The target is a UspA domain protein from Halobacteria.

Target sequence: MGARVLVPYDGSGPADASLRFAMETFPDASIEVLHVVEPFAEHTDAGVEDYRHRWLEKARGTANQMFEKAQAIAEEYDKTVETNWRYGRPGHGIVNHIDGGDFDHVVMGSHGRSGIERIMLGSVAETTLRRSSVPVTIVREQ

Starting minibinder: SEEERKKIIKKIPFLAKMIAFAAKYYLKLKKEGKPENEEELKELAKPMKQLTEHIEDLKEDLQ

The structures and binding effects described here were all computed, and none was measured.

## Design 1: positions 22 and 57

Introduced together into the starting binder, alanine 22 to valine and aspartate 57 to asparagine were a predicted setback for binding. Ala22, in the binder's first helix, had rested on target Trp55, while Asp57, in the second, had lain against target His92 and hydrogen-bonded to Asn96. The variant could not be placed reliably on the target, and neither replacement could be singled out as the cause. The starting sequence remained the baseline.

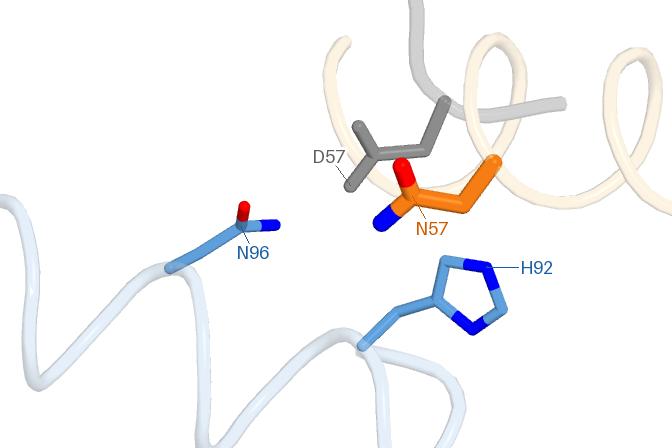
Binder aspartate 57 to asparagine beside target His92 and Asn96, with the old side chain in gray, the new one in orange and target residues in blue. Only one of the repeated predictions is pictured each time, with dashes for its possible hydrogen bonds; the description keeps to bonds found in a majority of the models.

## Design 2: positions 18 and 21

The variant with methionine 18 to phenylalanine and phenylalanine 21 to tyrosine was predicted to bind about as well as the baseline. Phe18 kept the methionine's contact with target Trp55 but lost Pro39, which binder Leu51 picked up. Tyr21 reached target Val48, whereas Phe21 had lacked a consistent partner. Gains and losses may have cancelled, and neither replacement was kept.

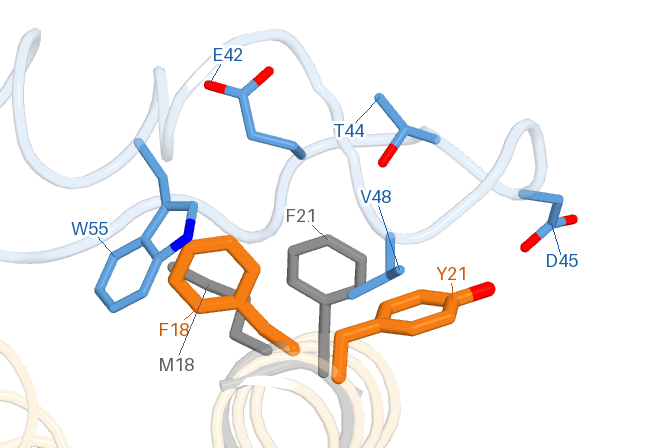
Binder methionine 18 to phenylalanine and phenylalanine 21 to tyrosine, with the old binder superposed on the new pose, near target Val48 and Trp55.

## Design 3: position 57

According to the prediction, the aspartate 57 to glycine variant bound worse than the baseline. No dependable binding mode emerged, and the replacement was dropped. Glycine has no side chain to offer target His92 or Asn96, and it also tends to loosen a helix, so either effect could have contributed.

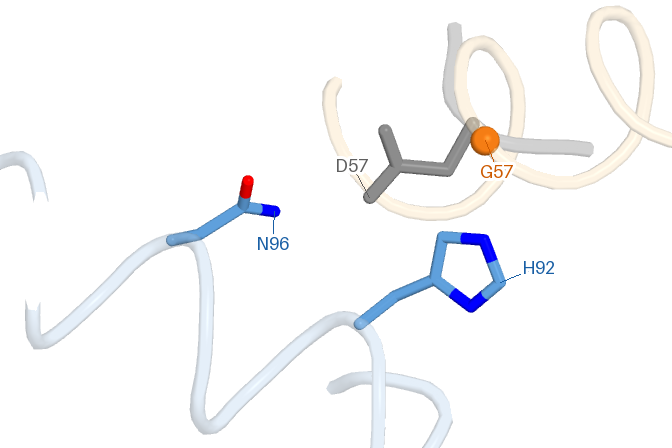
Binder aspartate 57 to glycine, with target His92 and Asn96.

## Design 4: position 51

In the binder's second helix, leucine 51 to isoleucine was a neutral change for predicted binding. Both isomers sat against target Trp55 and Tyr87, and binder Met18 gained a contact with target Phe40. The aromatic patch apparently accepted either branching pattern at this side-chain size. Leucine stayed in the baseline.

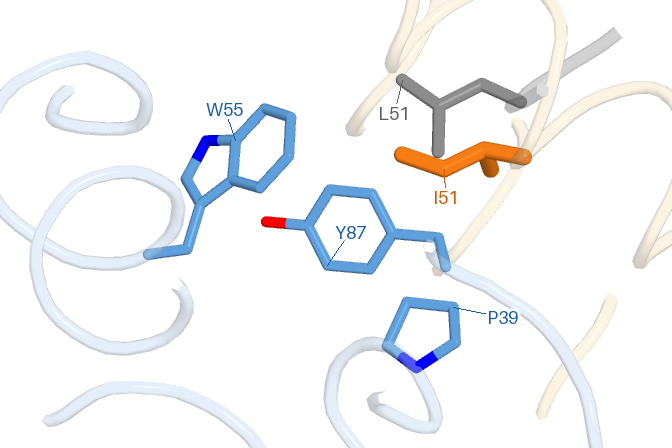
Binder leucine 51 to isoleucine, with target Pro39, Trp55 and Tyr87.

## Design 5: position 14

The phenylalanine 14 to leucine variant was predicted to bind the target better. Leucine covered target Phe40 and Val48 just as the ring had, so the new contacts lay elsewhere: binder Leu15 and Met18 now reached target Phe40, and binder Pro47 met target Trp55. A smaller hydrophobic side chain may have let the first helix settle more snugly against the target loop. This design became the baseline.

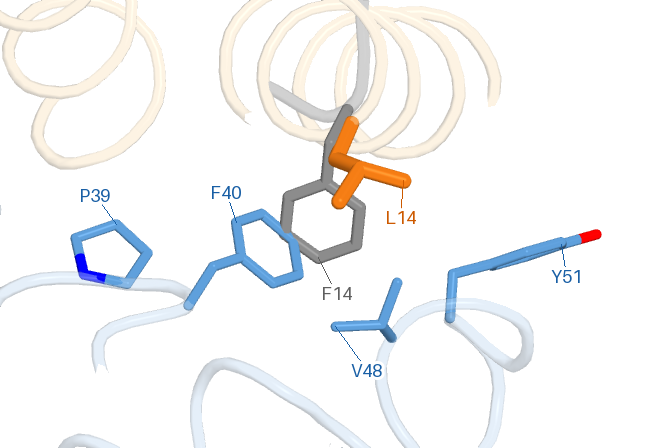
Binder phenylalanine 14 to leucine, with target Pro39, Phe40, Val48 and Tyr51.

## Design 6: position 58

By the prediction, the leucine 58 to phenylalanine variant bound worse than the new baseline. Either side chain leaned on target Arg89 from near the end of the second helix, and binder Phe21 even gained a contact with target Val48. The contacts did not explain the loss, and Leu58 was retained.

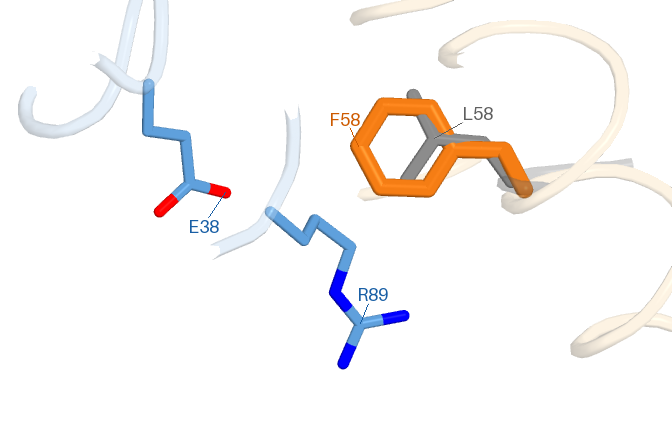
Binder leucine 58 to phenylalanine, with target Glu38 and Arg89.

## Design 7: positions 22 and 50

Made together, alanine 22 to leucine and glutamine 50 to aspartate were a large improvement for predicted binding. Leu22 kept the alanine's contact with target Trp55 and extended to His53. Asp50 gave up the glutamine's hydrogen bond to the backbone of target Tyr87, but lay against Arg86 and Tyr87 and formed a salt bridge with the arginine.

The surroundings shifted too. Binder Phe21 and Tyr25 met target Val48 and His53 respectively, and binder Glu43 gained a backbone hydrogen bond with target Arg60, while binder Pro47 and Leu51 came off target Trp55. Fuller hydrophobic packing and better charge pairing were both plausible causes, but their shares could not be separated. Both replacements entered the baseline.

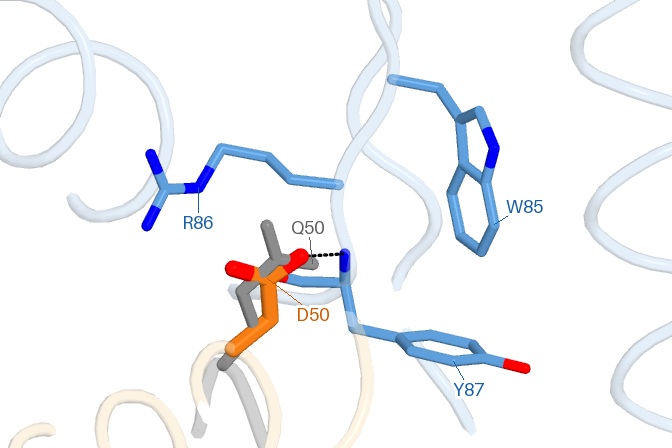
Binder glutamine 50 to aspartate, with target Trp85, Arg86 and Tyr87.

## Design 8: position 58

On this updated background, the leucine 58 to phenylalanine variant was computed to bind worse. The ring took over the leucine's contact with target Arg89, while binder Phe21, on the other helix, lost touch with target Asp50. The extra bulk may have nudged the binder, though the local contacts showed no clear cause. The baseline was unchanged.

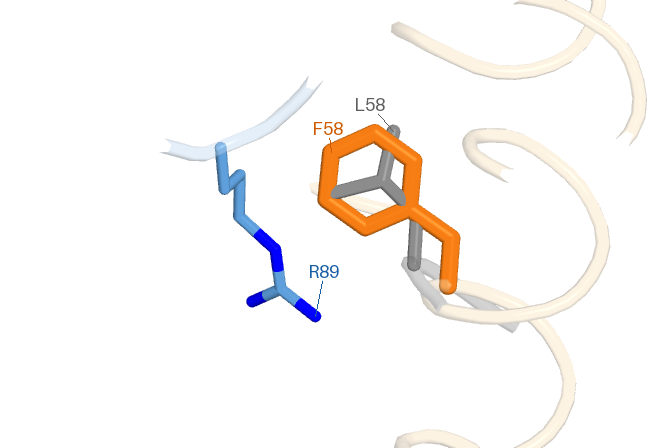
Binder leucine 58 to phenylalanine, beside target Arg89.

## Design 9: position 18

According to the prediction, the methionine 18 to arginine variant bound worse than the baseline. Met18 had been nestled among target Pro39, Phe40, Val48, Trp55 and Tyr87, of which arginine kept only Phe40 and Trp55. Binder Lys17 and Phe21 also lost target Val48, although binder Leu51 regained target Trp55. A charged group was probably a poor match for this largely nonpolar pocket, and methionine stayed.

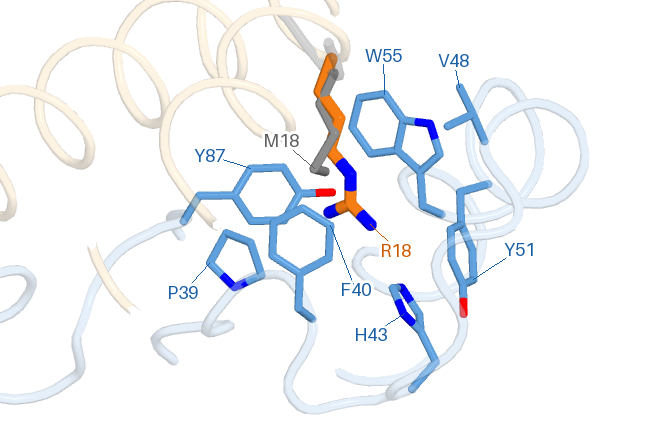
Binder methionine 18 to arginine, among target residues including Pro39, Phe40, Val48, Trp55 and Tyr87.

## Design 10: position 21

Introduced into the first helix, phenylalanine 21 to leucine was neutral for predicted binding. The ring had lain across target Val48, Glu49 and Asp50, whereas leucine only grazed Val48 and Glu49. That so little followed suggested that the ring's packing on this loop contributed only modestly. The replacement was not carried forward.

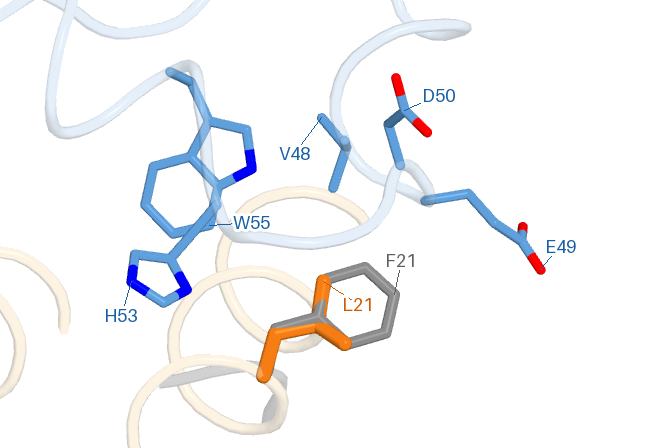
Binder phenylalanine 21 to leucine, with target Val48, Glu49, Asp50, His53 and Trp55.

## Design 11: positions 18 and 57

The variant combining methionine 18 to arginine with aspartate 57 to asparagine was modelled as binding worse. Asn57 preserved the aspartate's packing against target His92 and its hydrogen bond to Asn96, but Arg18 again gave up target Pro39, Val48 and Tyr87. Since arginine alone had been a setback on this baseline, it could have accounted for the result. Neither replacement was kept.

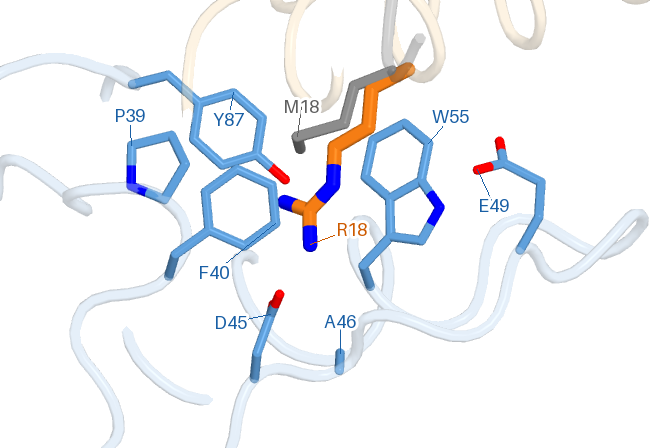
Binder methionine 18 to arginine, with target residues including Pro39, Phe40, Trp55 and Tyr87.

## Design 12: positions 21 and 51

In the prediction, the variant with phenylalanine 21 to leucine and leucine 51 to phenylalanine bound far worse than the baseline. Phe21 had covered the target loop from Val48 to Asp50, and Leu51 had touched target Tyr87, but the new complex was too uncertain for its contacts to be read. Leu21 alone had been neutral, so suspicion fell on Phe51 or on the combination. The pair was discarded.

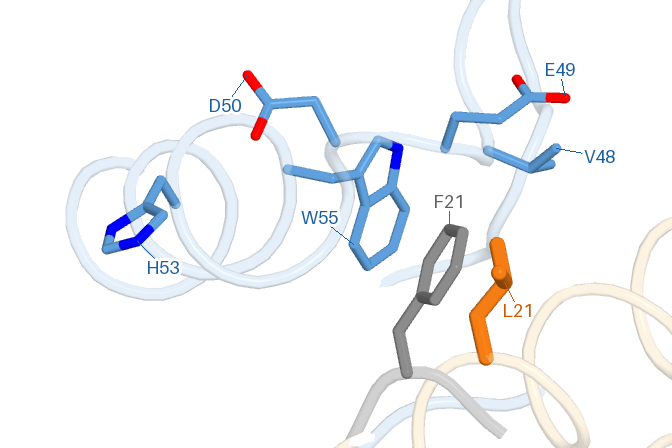
Binder phenylalanine 21 to leucine, near target Val48, Glu49, Asp50, His53 and Trp55.

## Design 13: position 46

Placed in the second helix, lysine 46 to threonine was a predicted setback for binding. The lysine had hydrogen-bonded to the backbone of target Trp85, in a strand, whereas threonine merely brushed Arg86 and was probably too short to replace that link. Binder Met18, Phe21 and Leu22 also lost target Tyr87, Asp50 and His53 respectively, as if the effect had spread to the first helix. Lys46 stayed.

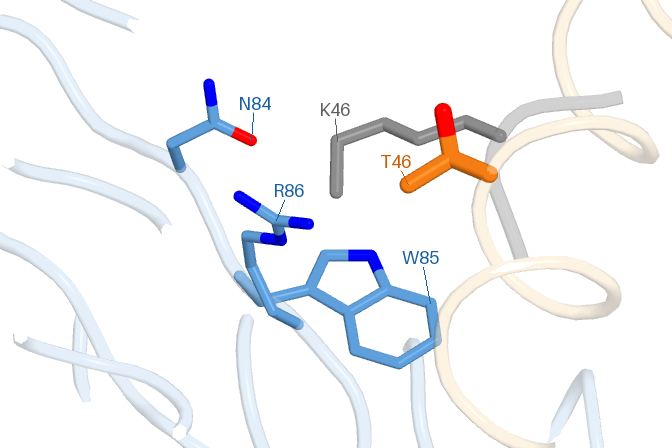
Binder lysine 46 to threonine, with target Asn84, Trp85 and Arg86.

## Design 14: position 25

The tyrosine 25 to aspartate variant was predicted to bind the target better. Tyrosine had simply rested against target His53, and aspartate kept that contact while adding a hydrogen bond. A carboxylate is a good partner for a histidine, and the pairing seemed to outweigh the loss of binder Glu43's salt bridge with target Arg60 and of binder Leu58's packing on target Arg89. Asp25 joined the baseline.

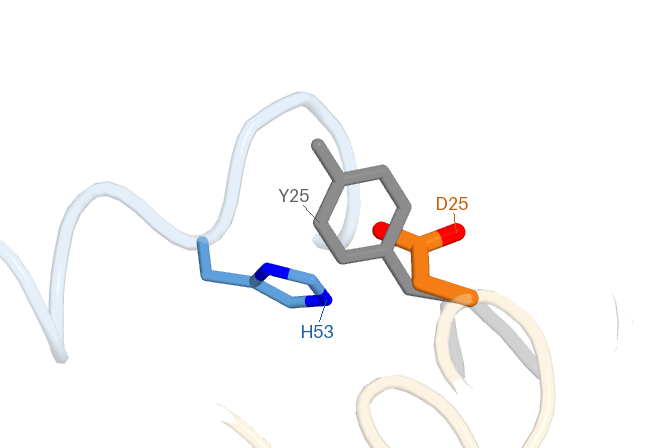
Binder tyrosine 25 to aspartate, beside target His53.

## Design 15: position 51

According to the prediction, the leucine 51 to phenylalanine variant bound far worse than the baseline. The ring kept target Tyr87 and reached Pro39, but binder Met18 lost that proline, and binder Lys10 and Lys11 came away from target Thr44. Binder Lys49 also ended up near the like charge of target Arg86. The larger side chain may have crowded the centre of the interface and shifted its neighbours. It was not adopted.

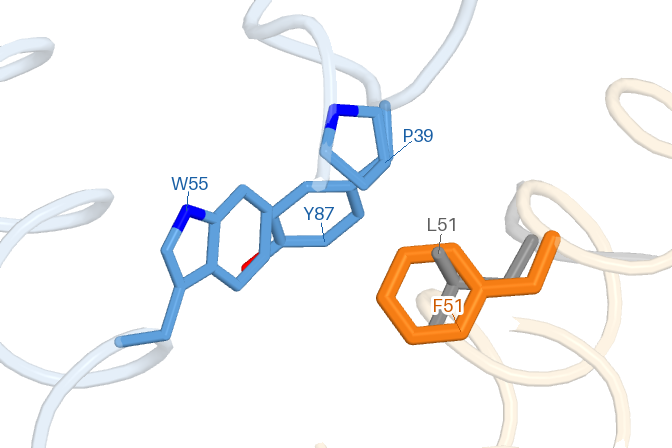
Binder leucine 51 to phenylalanine, with target Pro39, Trp55 and Tyr87.

## Design 16: positions 18 and 51

Introduced as a pair, methionine 18 to arginine and leucine 51 to phenylalanine were a setback for computed binding. Arg18 found a salt bridge with target Asp45 but lost Pro39, Val48 and Tyr87, while Phe51 spread from target Tyr87 onto Pro39 and Trp55. The predicted loss was milder than with Phe51 alone, so the two effects did not appear simply to add. The baseline stood.

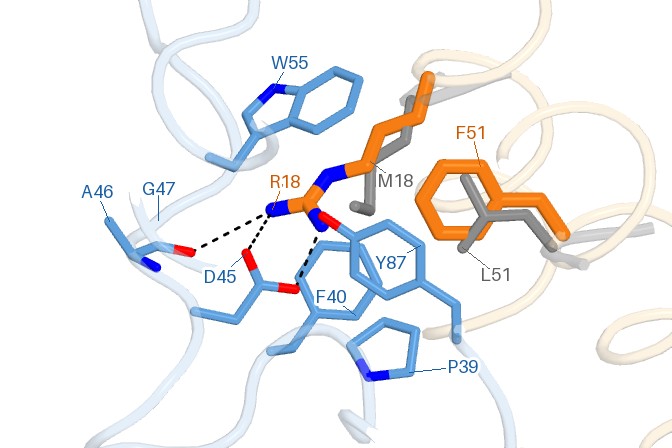
Binder methionine 18 to arginine and leucine 51 to phenylalanine, with target residues including Pro39, Phe40, Asp45, Trp55 and Tyr87.

## Design 17: position 18

The variant carrying only methionine 18 to arginine was predicted to bind worse than the Asp25 baseline. Arginine again paired with target Asp45 and held only Phe40 and Trp55 of the methionine's pocket. Binder Lys11 lost its salt bridge with target Glu38 and, along with binder Lys10, its contact with target Thr44. The new ion pair apparently could not repay these losses, and Met18 was retained.

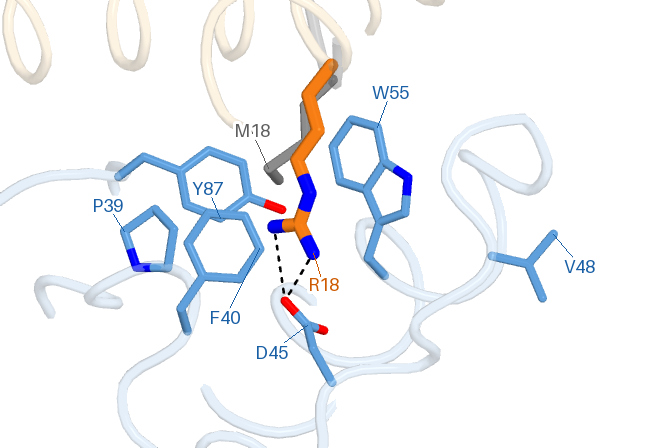
Binder methionine 18 to arginine, with target Pro39, Phe40, Asp45, Val48, Trp55 and Tyr87.

## Design 18: positions 17 and 18

As modelled, the variant with lysine 17 to arginine and methionine 18 to arginine bound worse than the baseline. Lys17 had lain against target Val48, but Arg17 found no lasting partner. Arg18 made the same trade of nonpolar packing for a salt bridge with target Asp45, with the same losses at binder Lys10 and Lys11. The added arginine brought no rescue, and both replacements were dropped.

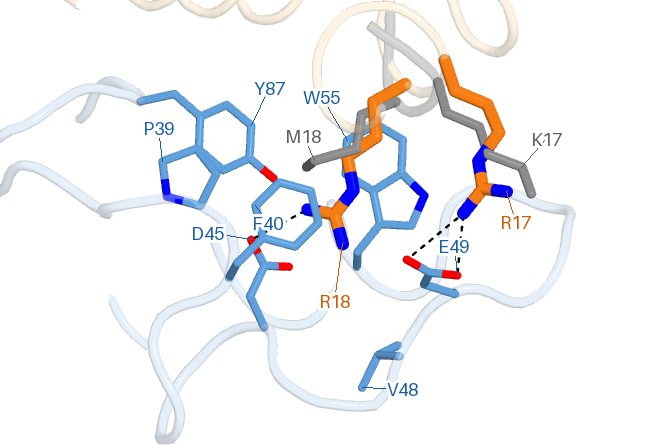
Binder lysine 17 to arginine and methionine 18 to arginine, with target residues including Phe40, Asp45, Val48 and Trp55.

## Design 19: position 58

Introduced into the Asp25 baseline, leucine 58 to phenylalanine was a predicted setback for binding. Leucine by now only skimmed target Arg89, and the ring restored that packing. However, binder Lys10 and Lys11 lost target Thr44, and Lys11 lost its salt bridge with target Glu38. A local gain may have come at the expense of the first helix's fit, and leucine stayed.

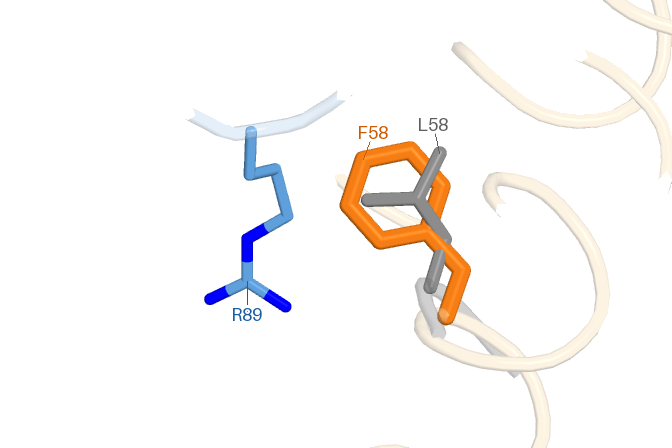
Binder leucine 58 to phenylalanine, with target Arg89.

## What the predictions favored

The best design overall was design 14: SEEERKKIIKKIPLLAKMIAFLAKDYLKLKKEGKPENEEELKELAKPMKDLTEHIEDLKEDLQ

It carried phenylalanine 14 to leucine, alanine 22 to leucine, tyrosine 25 to aspartate and glutamine 50 to aspartate. It was predicted to bind far better than the starting binder, and its interface was modelled with confidence.

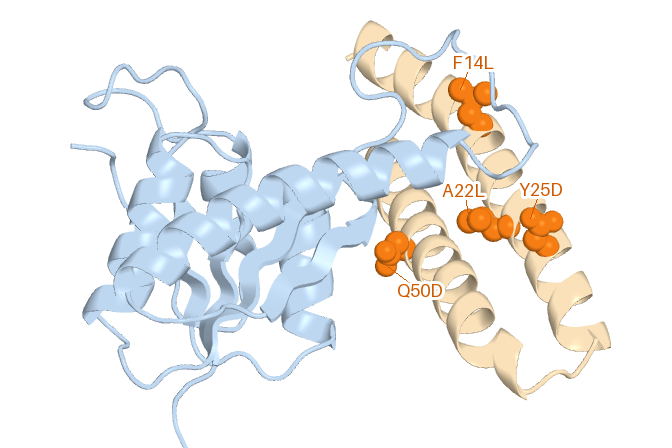
The whole final complex, with the target in pale blue, the binder in pale orange and the side chains that differ from the start as orange spheres.

The predictions favored a core of medium-sized, nonpolar binder side chains against target Pro39, Phe40, Val48, Trp55 and Tyr87. Binder Met18 sat at its centre, supported by Leu14, Leu15, Leu22, Pro47 and Leu51. Leucine was preferred to phenylalanine at position 14, while position 51 accepted leucine or isoleucine, and position 21 phenylalanine or leucine. Phenylalanine at 18 was tolerated, at least alongside Tyr21.

Around that core, they favored polar groups matched to their partners: binder Asp25 for target His53, the long Lys46 for the backbone of target Trp85, and Asp57 for target His92 and Asn96. Binder Asp50 paired with target Arg86, although its benefit was seen only together with Leu22. Salt bridges from binder Lys11, Glu53 and Asp61 to target Glu38, Arg86 and Arg89 respectively completed the rim, but those positions were never varied.

The binder replacements to avoid, on these predictions, were arginine at 18, phenylalanine at 51 or 58, threonine at 46 and glycine at 57. Several of them made a new contact and still lowered predicted binding, so an added contact was best judged together with what happened to the rest of the interface.